The target is restriction endonuclease subunit S from Metamycoplasmataceae, possibly a single domain of it.

Target sequence: MDNLIENYQSQIEKIIKIGDHLLITDSNKKSIIEYVDVLLGGTPSRKHLEYWNGDIKWINSGAITGTPAILKESDFITIDGVKHSATKSANKGDTVLSIIEPSKSKVALILDDNVYFNQSVICFSSKNKLDKGFIFFASRSLIEEIKGYATGAAQQSLNKKMIEKSKIHVPNQKTKIKLNNFFYSIISLEEKIRKLTILKEMLLLKYF

Starting minibinder sequence: MTEEEKRASRRFRKNSMEVLFSSLDDYFDPNSEKAADLTIEERAEKKAELKQLLRDASDDGEAFRKAAKVALSVLF

The predicted pose of the binder on its target:
Amino acid sequence: MDNLIENYQSQIEKIIKIGDHLLITDSNKKSIIEYVDVLLGGTPSRKHLEYWNGDIKWINSGAITGTPAILKESDFITIDGVKHSATKSANKGDTVLSIIEPSKSKVALILDDNVYFNQSVICFSSKNKLDKGFIFFASRSLIEEIKGYATGAAQQSLNKKMIEKSKIHVPNQKTKIKLNNFFYSIISLEEKIRKLTILKEMLLLKYF
Amino acid sequence: MTEEEKRASRRFRKNSMEVLFSSLDDYFDPNSEKAADLTIEERAEKKAELKQLLRDASDDGEAFRKAAKVALSVLF
């Protein structure tokens, strides 16, 4: 199991490296809000126990660990938790970004529909389903630019308004198609890694 | 157990159940070679039985561990 997981991780790293290069080589800078809605999440009140321990996946920035996709949720919430908070949902293929420490900000893919997130996470909800692939790679490039600005002594937290004013690399249609193929391969491989990781944990008797 | 440990255990059971259900669906799929000695009806019955065993055990860590061992022995 470990060798197979490592093999999939190696394939993903190669695909990402190629996709990162392809995006920058064949693109122009355009406003991110032309392509996505920028969503900021929320946290259901911890004082209301009925908002927690439900069946709805919820993440904070701690779930964005540096892997290409989120492999493990931070917690679970209830439908009442959703209804009584500012939390928002992401869907499969959406790109999320941690904003609490700009110099350490990371990007990841969401692997499931209806994953909710807190106020330290931004979600790029693509206006066009076919843009999810290039948005993932463009978000990776954007965060590296933001990290370059964040090295100053007066570094402030990232926020929704700053991200909404950002420009991203937008490739031509031919390149979008190639990036989509890479994107779907990454999702498929990350899903396999997640499944194998959980199976490995069960077999190693974390509960046995 | 602390409340954090109880929540972590619950989360792991939920994630494990999702993976086991997906694996049972694949194993007993009518087009799968893995349960070829069973009819389509027998596959459906065994799959439903194992899923129900897991659901009945979902609220208790010890019960879930036992149910998960049964499902894993079928899959592997």
């Amino acid at each position: 199991m470990d060798n197979l997981i490592e093999n999939y991780q190696s394939q993903i790293e190669k695909i990402i490296k190629i996709g990162d290069h392809l995006l920058i080589t064949d693109s122009n800078k355009k406003s991110i809000i032309e392509y996505v809605d920028v969503l900021l999440g929320g946290t259901p009140s911890r004082k209301h126990l009925e908002y927690w321990n439900g069946d709805i996946k919820w993440i904070n920035s701690g779930a964005i660990t540096g892997t290409p996709a989120i492999l493990k949720e931070s917690d679970f919430i209830t439908i009442d938790g959703v209804k009584h908070s500012a939390t928002k949902s992401a869907n499969k293929g959406d790109t999320v970004l941690s904003i609490i420490e700009p110099s350490k900000s990371k990007v990841a893919l969401i692997l499931d529909d209806n994953v909710y997130f807190n106020q330290s996470v931004i979600c790029f909800s693509s206006k066009n389903k076919l843009d999810k692939g290039f948005i993932f790679f463009a978000s990776r490039s954007l965060i590296e630019e933001i990290k370059g600005y964040a090295t100053g002594a007066a570094q402030q937290s990232l926020n929704k308004k700053m991200i909404e004013k950002s420009k991203i690399h937008v490739p031509n249609q031919k390149t979008k198609i190639k990036l989509n193929n890479f994107f779907y391969s990454i999702i498929s491989l990350e899903e396999k890694i997640r499944k194998l990781t959980i199976l490995k944990e069960m077999l190693l008797l974390k509960y046995f | 157990m602390t409340e954090e440990e109880k929540r972590a255990s619950r989360r792991f059971r939920k994630n494990s159940m999702e993976v086991l259900f997906s694996s049972l669906d694949d194993y007993f799929d009518p087009n799968s070679e893995k349960a070829a000695d069973l009819t389509i009806e027998e596959r459906a019955e065994k799959k439903a039985e194992l899923k129900q065993l897991l659901r009945d055990a979902s609220d208790d860590g010890e019960a879930f561990r036992k149910a998960a061992k049964v499902a894993l022995s079928v899959l592997f």

Every structure and outcome here reflects how a prediction model sees the interface, and none comes from an experiment.

Round 1 makes two mutations in the starting binder, which serves as the first template: Lys14Arg in helix 1 and Arg65Tyr in helix 3. Lys14 forms a salt bridge with target Asp55, hydrogen bonds to the Gly54 backbone and rests on target Phe76. Arg65 lies against target Tyr207 and Phe208, bonding to the former's backbone. The result is a large predicted loss. The variant cannot be placed reliably on the target, and the two effects cannot be separated.

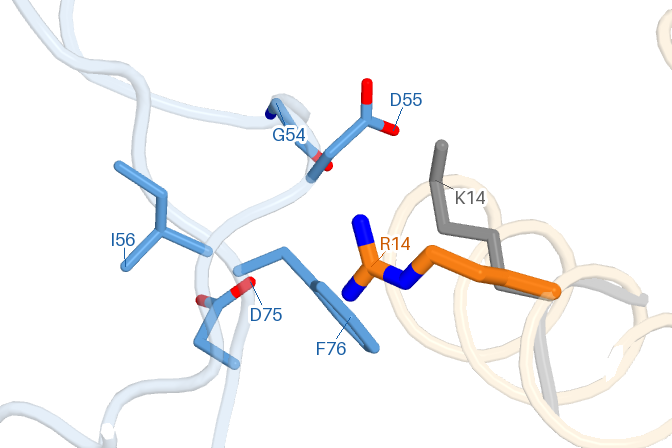
Lys14Arg overlaid on the template's pose, with the old side chain gray, the new one orange, and target Gly54, Asp55, Ile56, Asp75 and Phe76 blue. Only one of the repeated predictions is pictured each time, with dashes for its possible hydrogen bonds; some don't hold up in repeat predictions, and the text doesn't count them.

Round 2 tries Lys69Val, at a helix 3 position without a consistent target contact. Predicted binding is sharply reduced, and no dependable arrangement emerges. The contacts do not explain this, although valine's low helix propensity may contribute.

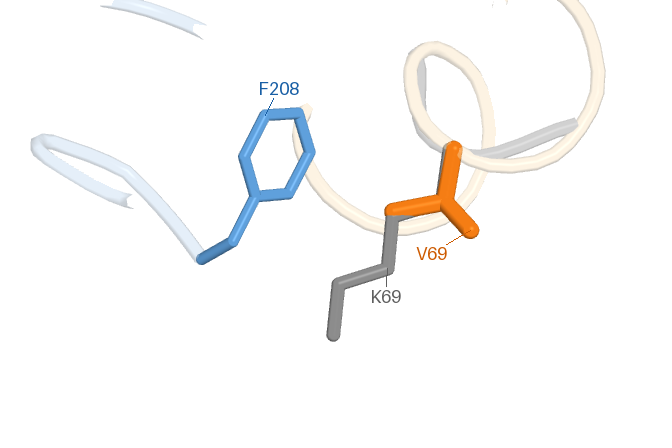
Lys69Val overlaid on the template's pose, with target Phe208.

Round 3 pairs Leu20Phe with Ser23Thr in helix 1, where Leu20 rests on target Met202 and Ser23 grazes Lys195. The modelled interaction gets much weaker, leaving the binder's placement uncertain. Both replacements add bulk, so either might crowd the target helix.

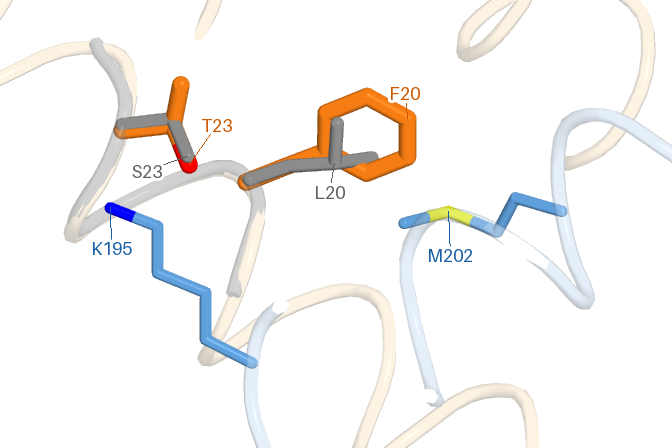
Leu20Phe and Ser23Thr overlaid on the template's pose, with target Lys195 and Met202.

In round 4, Glu18Gln and Asp26Arg replace helix 1 acids that form salt bridges with target Lys57 and Lys195, respectively. Predicted binding is essentially unchanged, and the template stays. Gln18 hydrogen bonds to Lys57, while Arg26 puts a like charge near Lys195. The salt bridges may be worth little, or new helix 3 packing against target Tyr207 and Met202 may offset their removal.

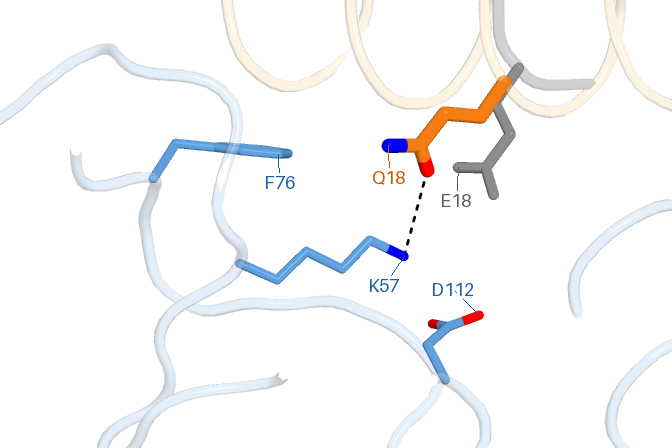
Glu18Gln with target Lys57, Phe76 and Asp112.

Round 5 introduces Arg11Asn in helix 1. The arginine lies across target Asp75 and Phe76, pairing with the aspartate's charge. This brings a predicted gain, and the variant becomes the template. Asn11 hydrogen bonds to Asp75 and still touches target Phe76, although binder Lys14 loses its salt bridge. A compact polar group seems to fit this target strand better than a long cation.

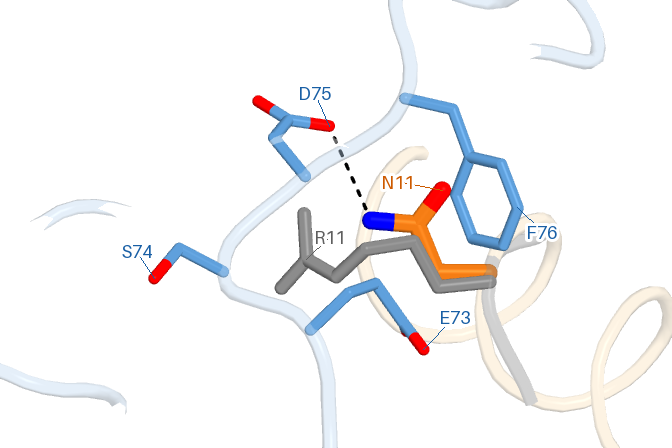
Arg11Asn with target Glu73, Ser74, Asp75 and Phe76.

Round 6 combines Asn11Arg with Ser16Gly, replacing that partner of Asp75 and a serine that sits against target Met202. Predicted binding is reduced. The binder shifts: Arg11 keeps target Phe76 but bonds to the Gly54 backbone, Gly16 only brushes Ile198 and Met202, and binder Arg7, Arg10 and Lys14 lose polar contacts. Undoing the previous mutation may be responsible, as may glycine's flexibility and lack of a side chain.

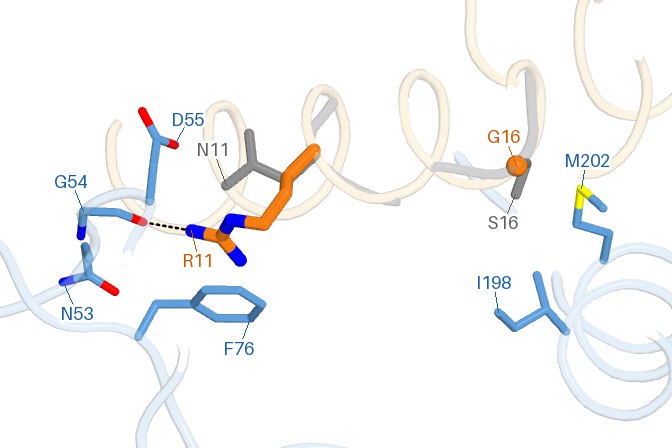
Asn11Arg and Ser16Gly, with the template overlaid on the new pose, beside target Asn53, Gly54, Asp55, Phe76, Ile198 and Met202.

Round 7 tests Asn11Asp and Phe76Val. Asn11 engages the target strand at Asp75, while the binder's own Phe76, at its C terminus, touches target Met1, Leu199 and Leu203. The modelled interaction is about as strong as before, and neither mutation is kept. The binder sits differently, with Asp11 lacking a steady partner and Val76 meeting target Asn3 and Ile5. The tie therefore says little about either residue in the template's arrangement.

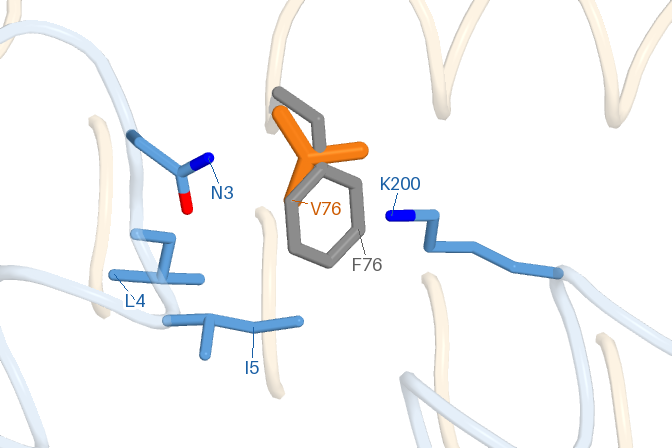
Binder Phe76Val, with the template overlaid on the new pose, beside target Asn3, Leu4, Ile5 and Lys200.

Round 8 makes Phe12Gln, replacing a helix 1 ring that rests on target Glu201, Met202 and Tyr207. A large predicted loss follows. Gln12 makes only glancing contact with target Lys72 and Lys206, suggesting that a flexible amide cannot supply the ring's nonpolar packing.

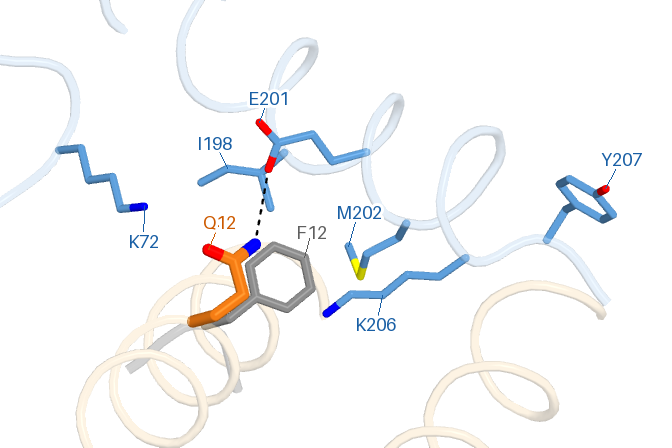
Phe12Gln with target Lys72, Ile198, Glu201, Met202, Lys206 and Tyr207.

In round 9, Arg13Trp alters the neighboring residue, which just reaches target Tyr207. Predicted binding is greatly reduced. No reliable placement is available to explain why, though a rigid indole may be hard to accommodate at the interface's edge.

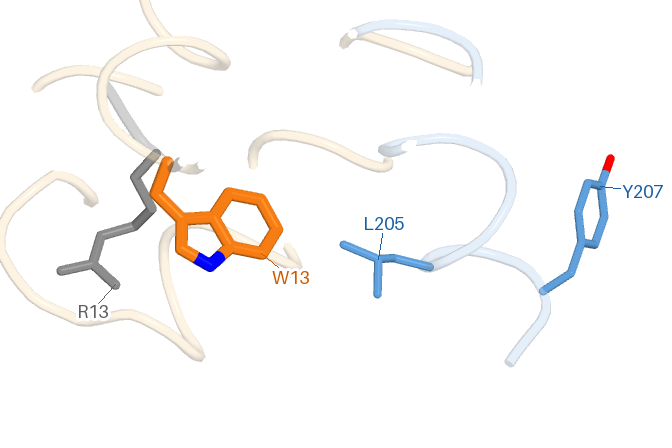
Arg13Trp with target Leu205 and Tyr207.

Round 10 tries Gly61Pro in helix 3, where the glycine has no regular target partner. The modelled interaction gets stronger, and Pro61 joins Asn11 in the template. Proline makes no steady contact either, but other contacts rearrange. Binder Arg7 bonds to the target Ser74 backbone, Phe12 reaches Leu205 and Ser23 bonds to Lys195, while Val19, Lys69 and Leu72 lose some packing. The effect is probably indirect, perhaps through a stiffer backbone early in helix 3.

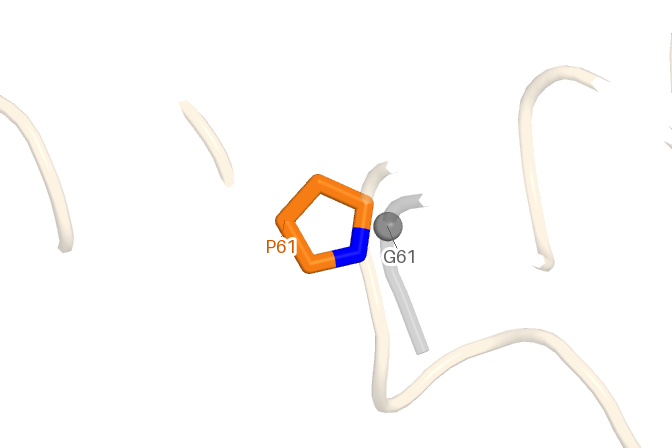
Gly61Pro, with no target residue near enough to draw.

Round 11 applies Arg65Tyr alone, to an arginine that now leans on target Tyr207. The predicted loss is large. Tyr65 still touches Tyr207, but binder Phe64, Ala68 and Lys69 all lose it. The phenol ring may keep the rest of helix 3 from settling against this target loop.

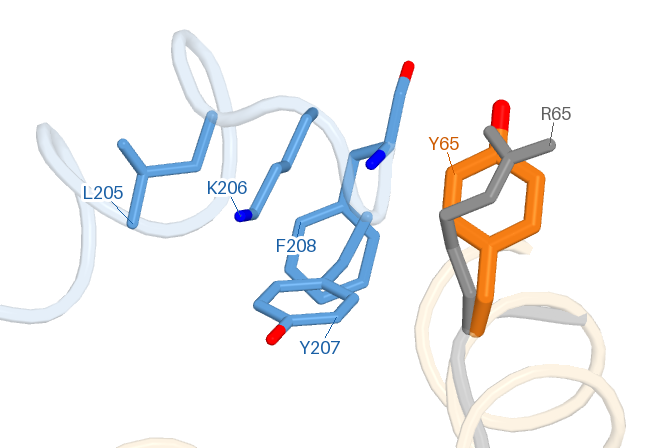
Arg65Tyr with target Leu205, Lys206, Tyr207 and Phe208.

Round 12 changes the same Tyr207 partner through Arg65Trp. Predicted binding holds roughly level, so the template keeps its arginine. Trp65 lies against target Met202 and Leu205, and binder Val19 regains Met202, but Phe64 and Ala68 leave Tyr207 and Ser23 loses its hydrogen bond. These changes plausibly cancel.

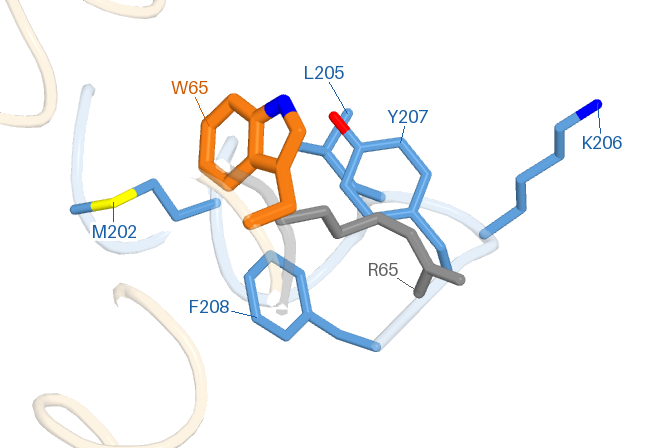
Arg65Trp with target Met202, Leu205, Lys206, Tyr207 and Phe208.

Round 13 couples Val19Tyr with Arg65Trp. In helix 1, Val19 sits against target Lys195, Ile198 and Leu199, while Arg65 again starts on Tyr207. Predicted binding is improved, and both mutations enter the template. Tyr19 keeps valine's partners and adds Met202, and Trp65 spans Met202, Leu205, Tyr207 and Phe208. Binder Lys69 now bonds to the Tyr207 backbone and touches Phe208, though Leu20, Ser23 and Phe64 lose contacts. Since Trp65 alone is neutral, Tyr19 appears to tip the balance, perhaps by covering more of the nonpolar helix face. Whether it would do so without Trp65 is untested.

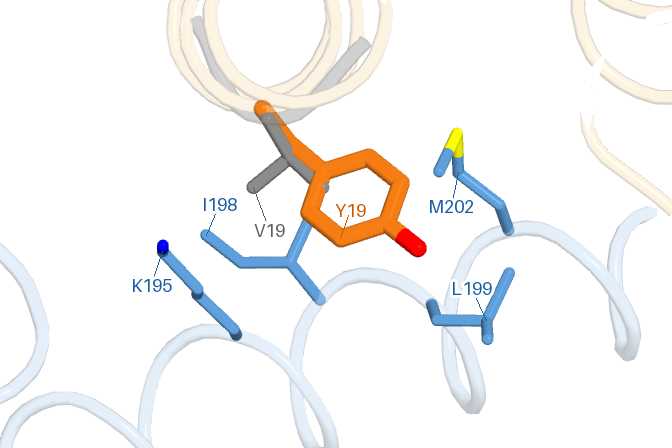
Val19Tyr with target Lys195, Ile198, Leu199 and Met202.

Round 14 makes Trp65Gln, replacing the indole that covers target Met202, Leu205, Tyr207 and Phe208. The modelled interaction becomes far weaker. Gln65 touches Tyr207 and hydrogen bonds to the Leu205 and Lys206 backbones, while binder Lys69 loses its contacts with Tyr207 and Phe208. The new bonds apparently cannot repay the loss of broad nonpolar contact.

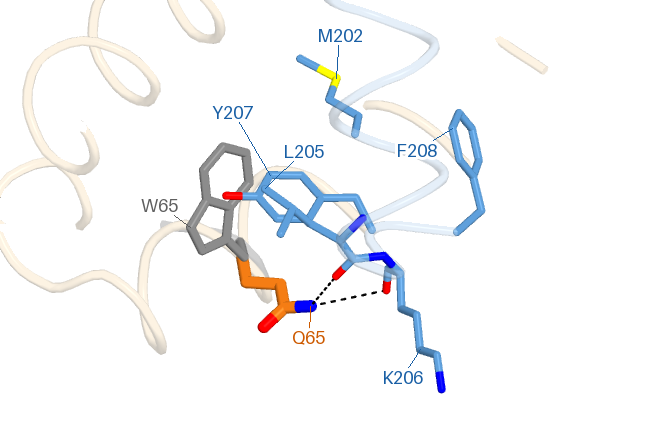
Trp65Gln with target Met202, Leu205, Lys206, Tyr207 and Phe208.

Round 15 joins Phe12Gln to Ser16Gln. Phe12 now contacts target Glu201, Met202 and Leu205, and Ser16 touches Met202. Together they give a large predicted loss. Gln12 hydrogen bonds to Glu201 and Gln16 keeps Met202, but binder Trp65 and Lys69 let go of Phe208. Given round 8, the missing ring is the likelier cause, although Ser16Gln is never tested alone.

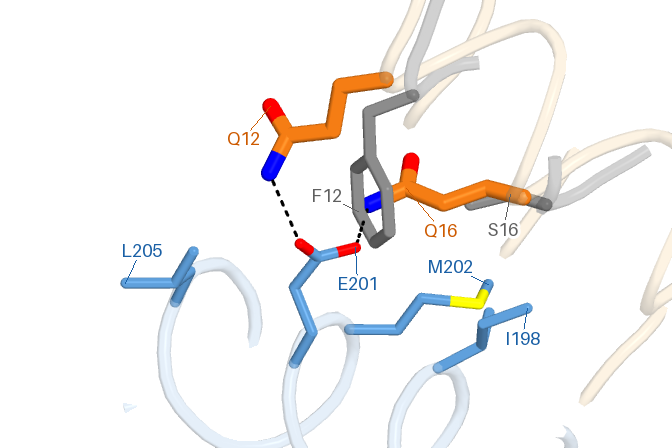
Phe12Gln and Ser16Gln with target Ile198, Glu201, Met202 and Leu205.

The best design is the template from round 13, carrying Arg11Asn, Val19Tyr, Gly61Pro and Arg65Trp. It shows a large predicted gain over the start, and its interface is modelled with confidence.

Final sequence: MTEEEKRASRNFRKNSMEYLFSSLDDYFDPNSEKAADLTIEERAEKKAELKQLLRDASDDPEAFWKAAKVALSVLF

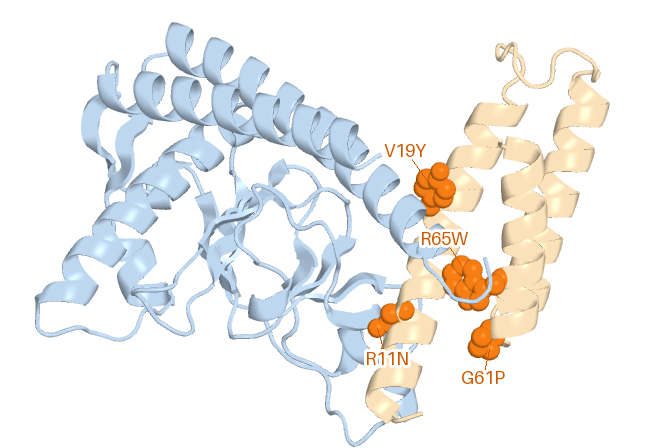
The whole final complex, with the target pale blue, the binder pale orange and the side chains that differ from the start as orange spheres.

The predictions favor a binder that covers the target's C-terminal helix and loop, around Met202, with aromatic side chains: phenylalanine at position 12, and tyrosine at 19 together with tryptophan at 65. Binder Ser16, Lys69, Leu72 and Phe76 complete this packing. At the more polar patch around target Asp75, they favor a compact asparagine at 11, accompanied by hydrogen bonds from Lys14 and Asn15 and salt bridges from Arg7 and Glu18, the latter apparently replaceable. Away from the contact surface, proline is preferred to glycine at 61.

The predictions disfavor glutamine at 12 or 65, even where it adds hydrogen bonds, and valine at 69. They also reward bulk only selectively: tyrosine at 65, tryptophan at 13, and phenylalanine at 20 paired with threonine at 23 all bring large predicted losses.